Mutating a minibinder against a DUF1963 domain-containing protein

The target is a DUF1963 domain-containing protein.

Target sequence: MSVKKLELPEAFERFREVMEETIQPFINIVTEQRKTSLFESKFEGEPYFPLTMAYPKNAEGQPLKLLAQINFAYVPKHVPNFPTEGILQFYIDAHDDVLGMNFDNGQNQQGFRIIFHEQIEVDASQLIQDFSFVDTNKEDMYFPVEKEMALSFETGYEALSANDFRGTTHYAAIFACIEEDDDLMDEFYETLDSTGHKIGGYPFFTQEDPRAYGENTDSQILLLQVDSVGDHIMWGDAGVGNFFITEDELKRRDFSRVLYNWDCH

Starting minibinder: MSKRRFFIVEPDPDYYENAEERFEEFLEFLEERGIESEVKEKGSSRYVVVYAEEGSEDYELAKREAIFLRRR

Folding the sequences together gives this model.
């Protein structure tokens, strides 16, 4: 029996069962601005990258930039099916106006790249050490993370967010009770806050959930959310970046069809 | 320039009525007020990048007007 209790305002106590049945584990990501080793979990900064591999580039041959790298050896074993070791990396296109998103197919990794290093080369002489080739035209680049940040991880639980496309159906009875009361509607959305940097759990969006339409409804696992929180992270107008995967693909360690989306207000 | 940039995608006509007309009206709004922006295409979609300092009149006007694009 999982221990799943929400902190609810009195107005929503009658809905506790409906809300708590959706609770899932997630990992909250905490940032600290500092230099990192090549092996540490980080936002921005220099990635772990073997000399024997091809560094990811956009269609114009420009290098993609590391958004995030997660070393799963140091992530609590809390969200099911995630790796327990290895380094998962998220690269996006800092030279593109929309940071590598593909509006027609968010799973097309021409403008972004997901790389999973299952086996880690610890001999530094076998790794790229000089990444100055990534930032050669820094003045022409837009990037949501301004500073290298080390990551640490905290376990948590959260209910289905109001921003998740499934919430319209799941919370329909709640909405029917409160939809005419703007204050209750606002409080409901605040109670189901899904903001922050995280692995697992439920996403935050500033626009509609991209999985609600088309072919993306199966990509239900939140692989990574990077939010406009803290001093040095900003996606456009206070937006959020998200990566999604199917449960089957995650179990197979197949990151070739990860769905990438970001939005802003 | 240290202007904040953000983008607004033309709404998908499969899910929003008058999506093209709404987007054209938004582009006209930006132009009429001299709000720095660039309209572009990527794949089958159009989007507009707006450049404005956070808290400026341009920023608030563009943000407020963009709300009308997202109404169902």

Nothing here is measured: all structures and effects on binding are computer predictions.

The first design changes the binder from R to Y at position 4 and R to Q at position 5, in its first strand. R4 rests against target M234, while R5 forms a salt bridge with target D97 and leans on target Y142. Predicted affinity falls, so the starting sequence remains the working design. The variant cannot be placed reliably on the target. Losing positive charge beside an acidic surface is a plausible cause.

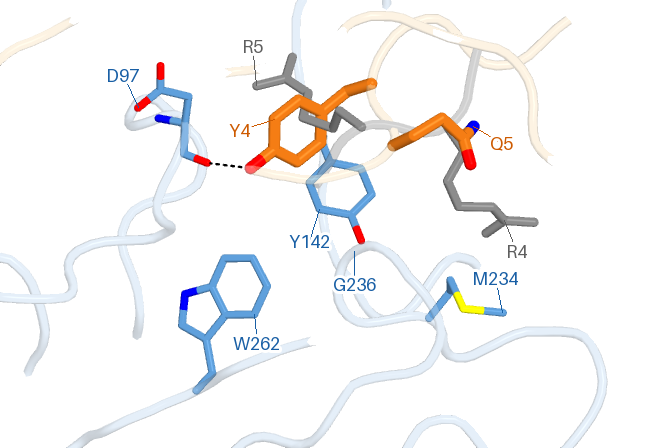
R to Y at position 4 and R to Q at position 5, with old side chains gray, new ones orange, and target residues, including D97, Y142 and M234, blue. Dashes in these pictures mark polar contacts in a single prediction; the text follows the consensus of the predictions, so the two can differ.

Next comes K to L at position 42, in the second strand. The lysine pairs with target D96, lies against target V98 and F103, and hydrogen bonds to the backbone of target M101. This design ranks far worse and is dropped. Its placement is uncertain, but leucine probably replaces only the lysine's greasy stem, leaving nothing to do the work of the charged tip.

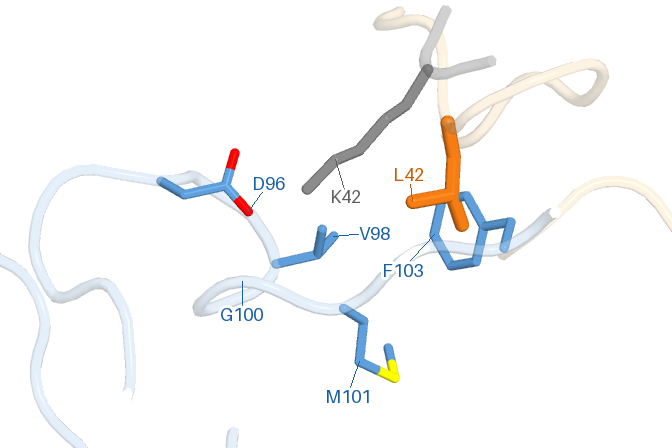
K to L at position 42, overlaid on the earlier pose beside target D96, V98, M101 and F103.

Another design combines K to R at position 3 with V to T at position 49. K3, in the first strand, has no lasting target contact, and V49, in the third, sits against target D97. Predicted affinity rises, and both mutations enter the working design. R3 still has no steady partner and T49 only grazes target D97. Binder R5 loses its salt bridge to that aspartate, but target D237 gains a salt bridge with binder R4 and a backbone-to-backbone hydrogen bond with binder R5. This rearrangement may explain the gain, though neither mutation can be credited alone.

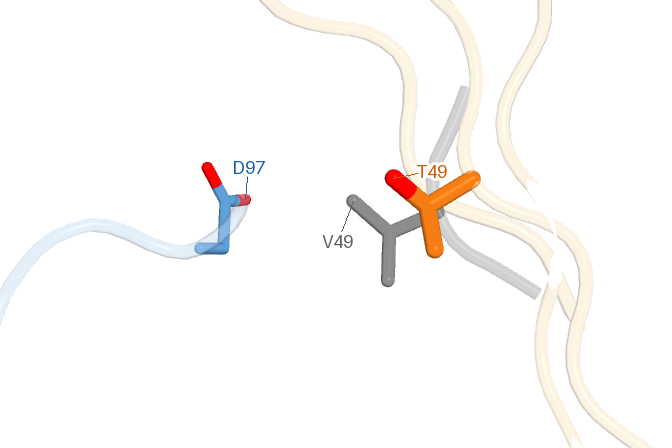
V to T at position 49, beside target D97.

Two loop mutations follow: Y to P at position 16 and S to T at position 44. Y16 brushes target E208, and S44 hydrogen bonds to target D104 through both backbone and side chain. The pair is predicted to be very harmful and is discarded. No dependable pose emerges. Proline restricts the backbone and threonine adds a branch close to it, so either could distort its loop.

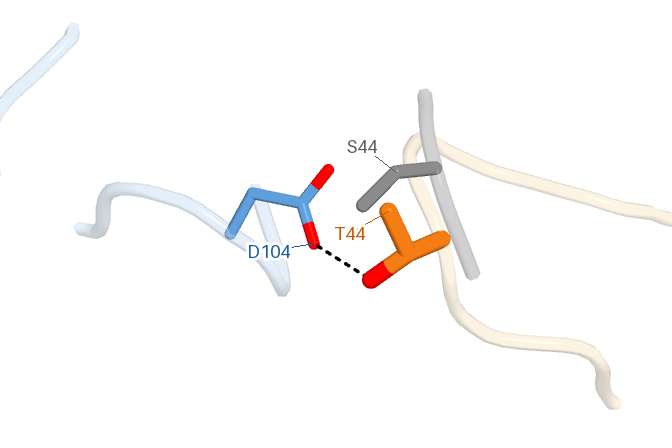
S to T at position 44, beside target D104.

Now take F to Y at position 6, in the first strand, with R to L at position 70, in the tail. F6 lightly touches target C264 and H265, as R70 does target Q207. Predicted affinity falls sharply, and neither mutation is kept. With the binder's placement unresolved and the old contacts so slight, the cause is unclear.

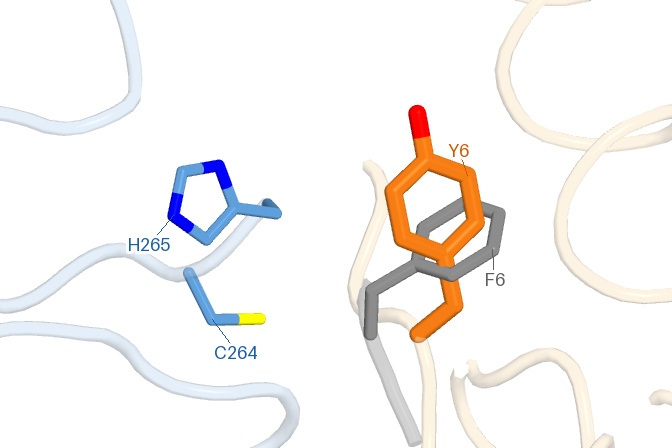
F to Y at position 6, overlaid on the earlier pose near target C264 and H265.

The next design makes only R to K at position 70, where the arginine skims target Q207. It ranks far worse, so arginine stays. The model finds no convincing pose. Since lysine preserves the charge, the position may need arginine's longer reach or its broad, hydrogen-bonding guanidinium group.

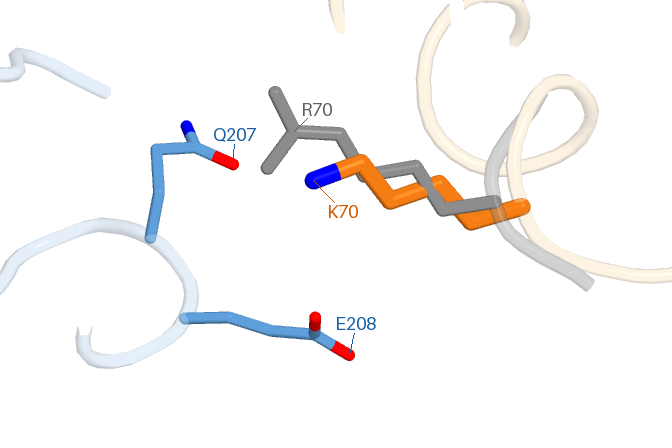
R to K at position 70, overlaid on the earlier pose near target Q207 and E208.

S to D at position 44 is then paired with Y to L at position 47. S44 hydrogen bonds to target D104. Y47, in the third strand, hydrogen bonds to target D97 and covers target D97, V98 and F103. Predicted affinity falls steeply, and the working design stands. No trustworthy complex is obtained. Aspartate could repel target D104, and leucine lacks tyrosine's ring and hydroxyl, so either might be responsible.

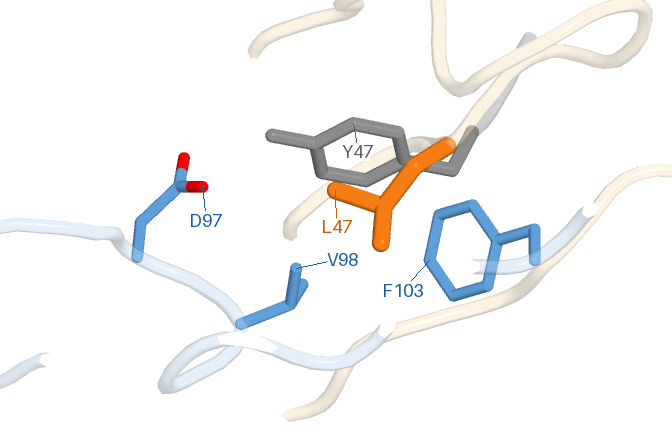
Y to L at position 47, overlaid on the earlier pose with target D97, V98 and F103.

At the binder's C terminus, R to E at position 72 replaces a residue lying against target Y213. The mutation is predicted to be helpful and is carried forward. E72 has no steady target contact, so the contacts do not explain the gain. Perhaps it eases repulsion within a tail of consecutive arginines.

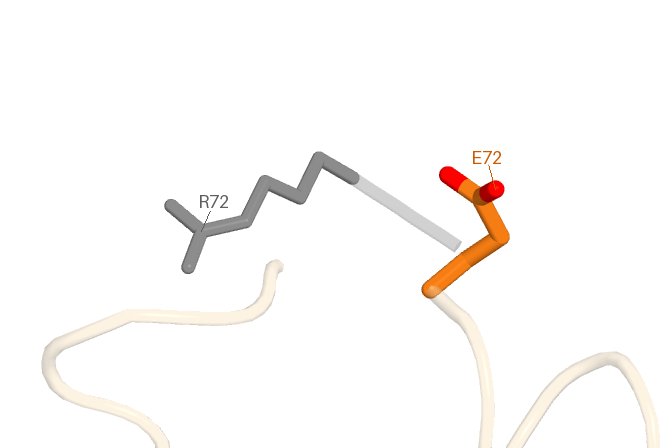
R to E at position 72, with the old binder overlaid on the new pose and no target residue near enough to draw.

In the third strand, A to G at position 52 comes with E to D at position 53. Neither original residue keeps contact with the target. The design ranks better and becomes the working design. The new residues do not engage the target either, so any benefit is presumably indirect.

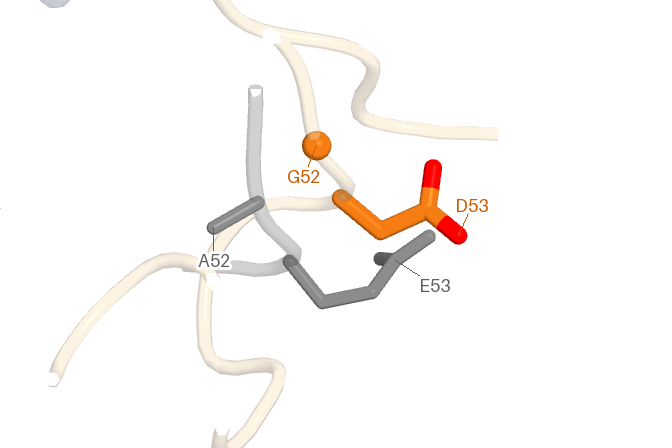
A to G at position 52 and E to D at position 53, with no target residue near enough to draw.

Back in the first strand, the mutations are R to L at position 5 and F to M at position 6. R5 hydrogen bonds to the backbone of target D97 and pairs its own backbone with that of target D237. F6 grazes target C264 and H265. Predicted affinity falls a long way, and both mutations are set aside. The pose is uncertain. Leucine cannot supply arginine's side-chain hydrogen bond, although losing the neighboring ring may matter too.

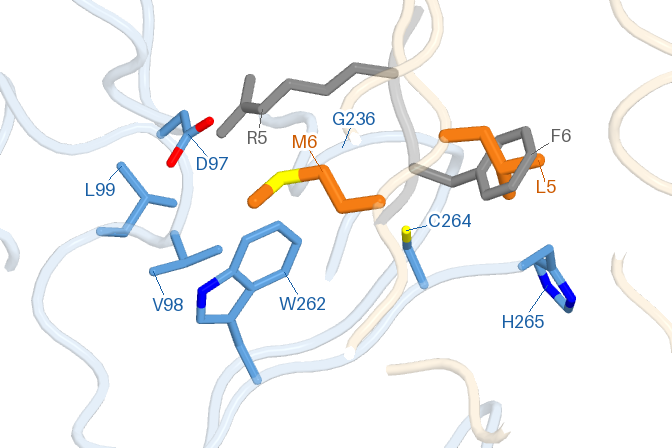
R to L at position 5 and F to M at position 6, overlaid on the earlier pose near target D97, W262, C264 and H265.

Consider E to K at position 38, in the second strand, with S to V at position 45, in the third. E38 lies near the like charge of target D97, and S45 rests on target F103. Together the mutations are predicted to be helpful, and the working design takes both. K38 just reaches target Y142, while V45 stays on target F103. Binder Y51 gains a hydrogen bond to target Y142, and binder R71 settles against target Y213. Relief of charge repulsion and a greasier partner for the phenyl ring are both plausible contributors.

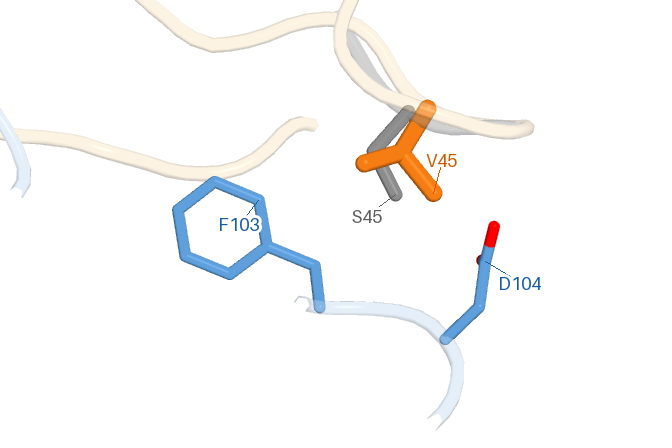
S to V at position 45, beside target F103 and D104.

In the second helix, Y to K at position 59 replaces a tyrosine that lies against target D237 and hydrogen bonds to it. The design ranks worse and is not kept. K59 forms a salt bridge with target D237 and binder K40 comes to rest on target D97, but binder T49 and Y51 lose their hydrogen bonds to target D97 and Y142, respectively. The new charge pair apparently cannot repay the loss of the ring and those bonds.

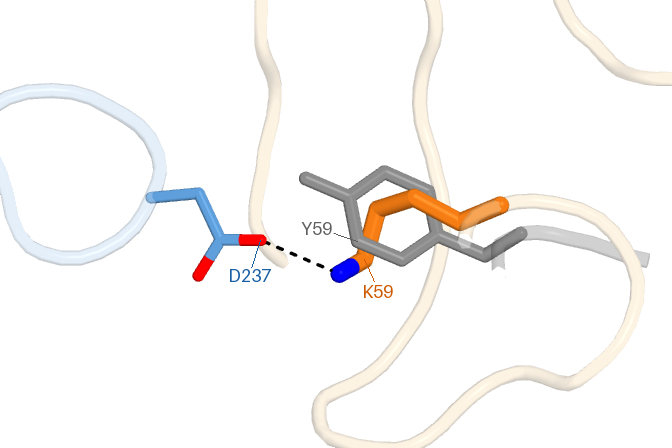
Y to K at position 59, beside target D237.

A to I at position 19 is tried with R to L at position 70. A19, in the first helix, has no steady target contact. R70 by now lies against target Q207 and hydrogen bonds to the backbone of target H265. The pair is predicted to be strongly harmful and is dropped. Neither new residue holds on to the target, and the binder shifts: its F6 gains a backbone hydrogen bond with target D237, while its R4 loses target M234 and D237. Losing the arginine is a likely cause, given the earlier lysine result, though I19 may contribute.

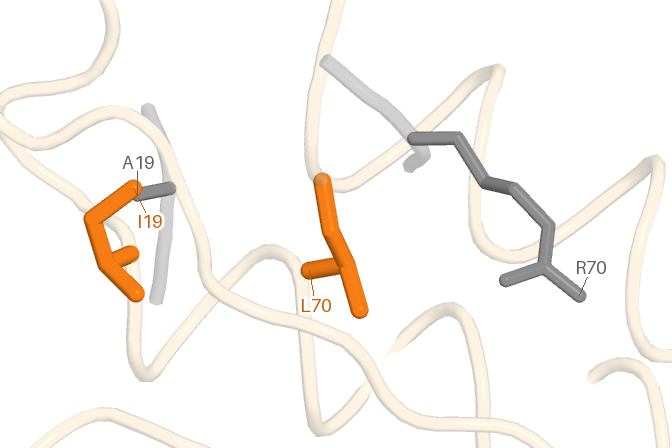
A to I at position 19 and R to L at position 70, with the old binder overlaid on the new pose and no target residue near enough to draw.

Another pair is F to Y at position 6 and F to L at position 7. F6 only brushes target C264 and H265, whereas F7 nestles among target V98, M101, F103 and W262. This ranks far worse, leaving the working design unchanged. Y6 contacts target D97, Y142, G236 and W262, with hydrogen bonds to the backbones of target D97 and D237, but L7 merely grazes target C264. Binder R4 and R71 also lose some packing. Vacating the hydrophobic patch probably outweighs the tyrosine's new contacts, though the mutations are not separated.

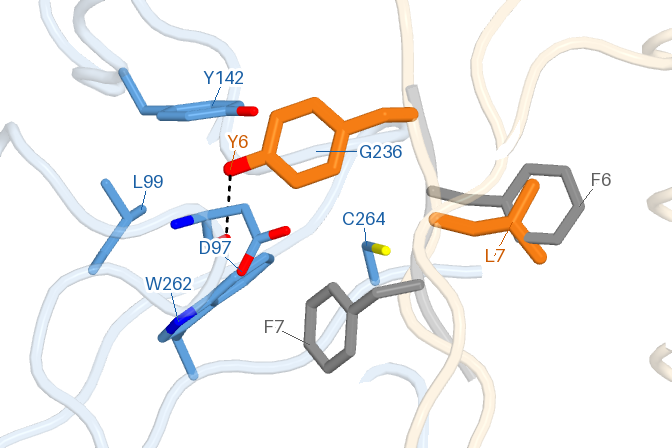
F to Y at position 6 and F to L at position 7, with the old binder overlaid on the new pose near target D97, Y142, W262 and C264.

Then come R to V at position 4 and R to H at position 5. R4 lies against target M234 and forms a salt bridge with target D237. R5 touches target Y142 and bonds to the backbones of target D97 and D237. Predicted affinity falls heavily, and both arginines are retained. In the variant's shifted pose, V4 meets target D97 and Y142, and H5 meets target C264 and H265. Binder F6 takes over target M101 and F103 from binder F7. This suggests that one or both arginines help keep the strand aligned.

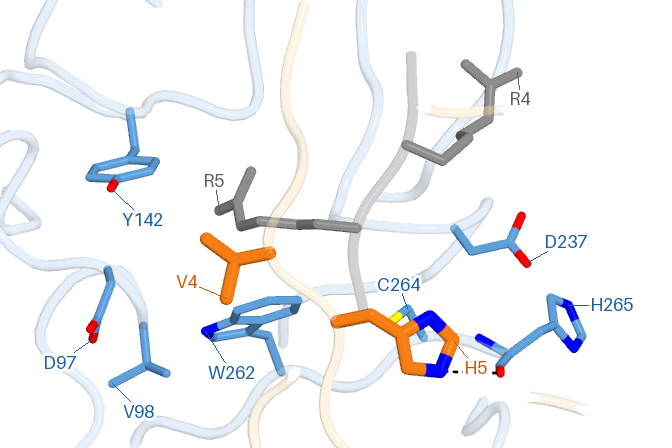
R to V at position 4 and R to H at position 5, near target D97, Y142, D237, C264 and H265.

The best design overall ranks far better than the start and has a confidently predicted interface. It carries R3, K38, V45, T49, G52, D53 and E72.

Final sequence: MSRRRFFIVEPDPDYYENAEERFEEFLEFLEERGIESKVKEKGSVRYVTVYGDEGSEDYELAKREAIFLRRE

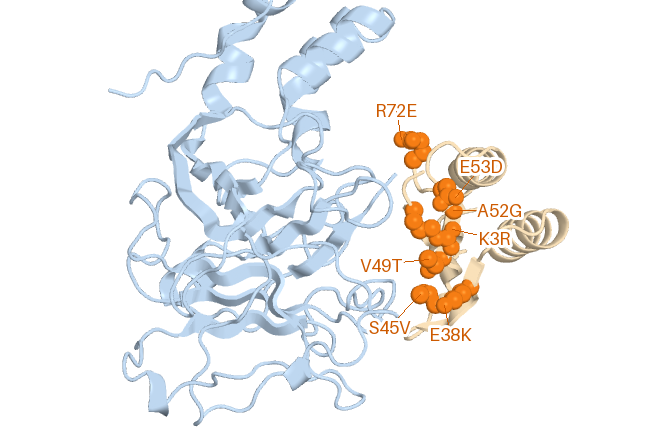
The whole final complex, with the target pale blue, the binder pale orange, and side chains that differ from the start as orange spheres.

The predictions favor a binder that covers the target's hydrophobic patch of V98, M101, F103 and W262. Aromatic residues at binder positions 7 and 47 do this, supported by small nonpolar side chains at 9 and 45.

Around that patch, they favor positive charges and hydrogen-bond donors facing the target's aspartates. Binder K42 serves target D96 while its stem lies on the patch, and binder S44 serves target D104. Binder R5, K40, Y47 and T49 gather around target D97, while binder R4, Y59, K63 and the backbone of R5 engage target D237. Binder Y51 offers a hydrogen bond to target Y142. In the tail, R70 reaches target Q207 and H265, and R71 reaches target E208 and Y213.

The predictions argue against removing the charge at binder position 42, replacing the arginines at 4 and 5 together, or substituting lysine for Y59 or R70. More tentatively, because the evidence comes from paired mutations, they favor keeping the phenylalanines at 6 and 7 and the tyrosine at 47, and avoiding acidic side chains beside target D97 and D104.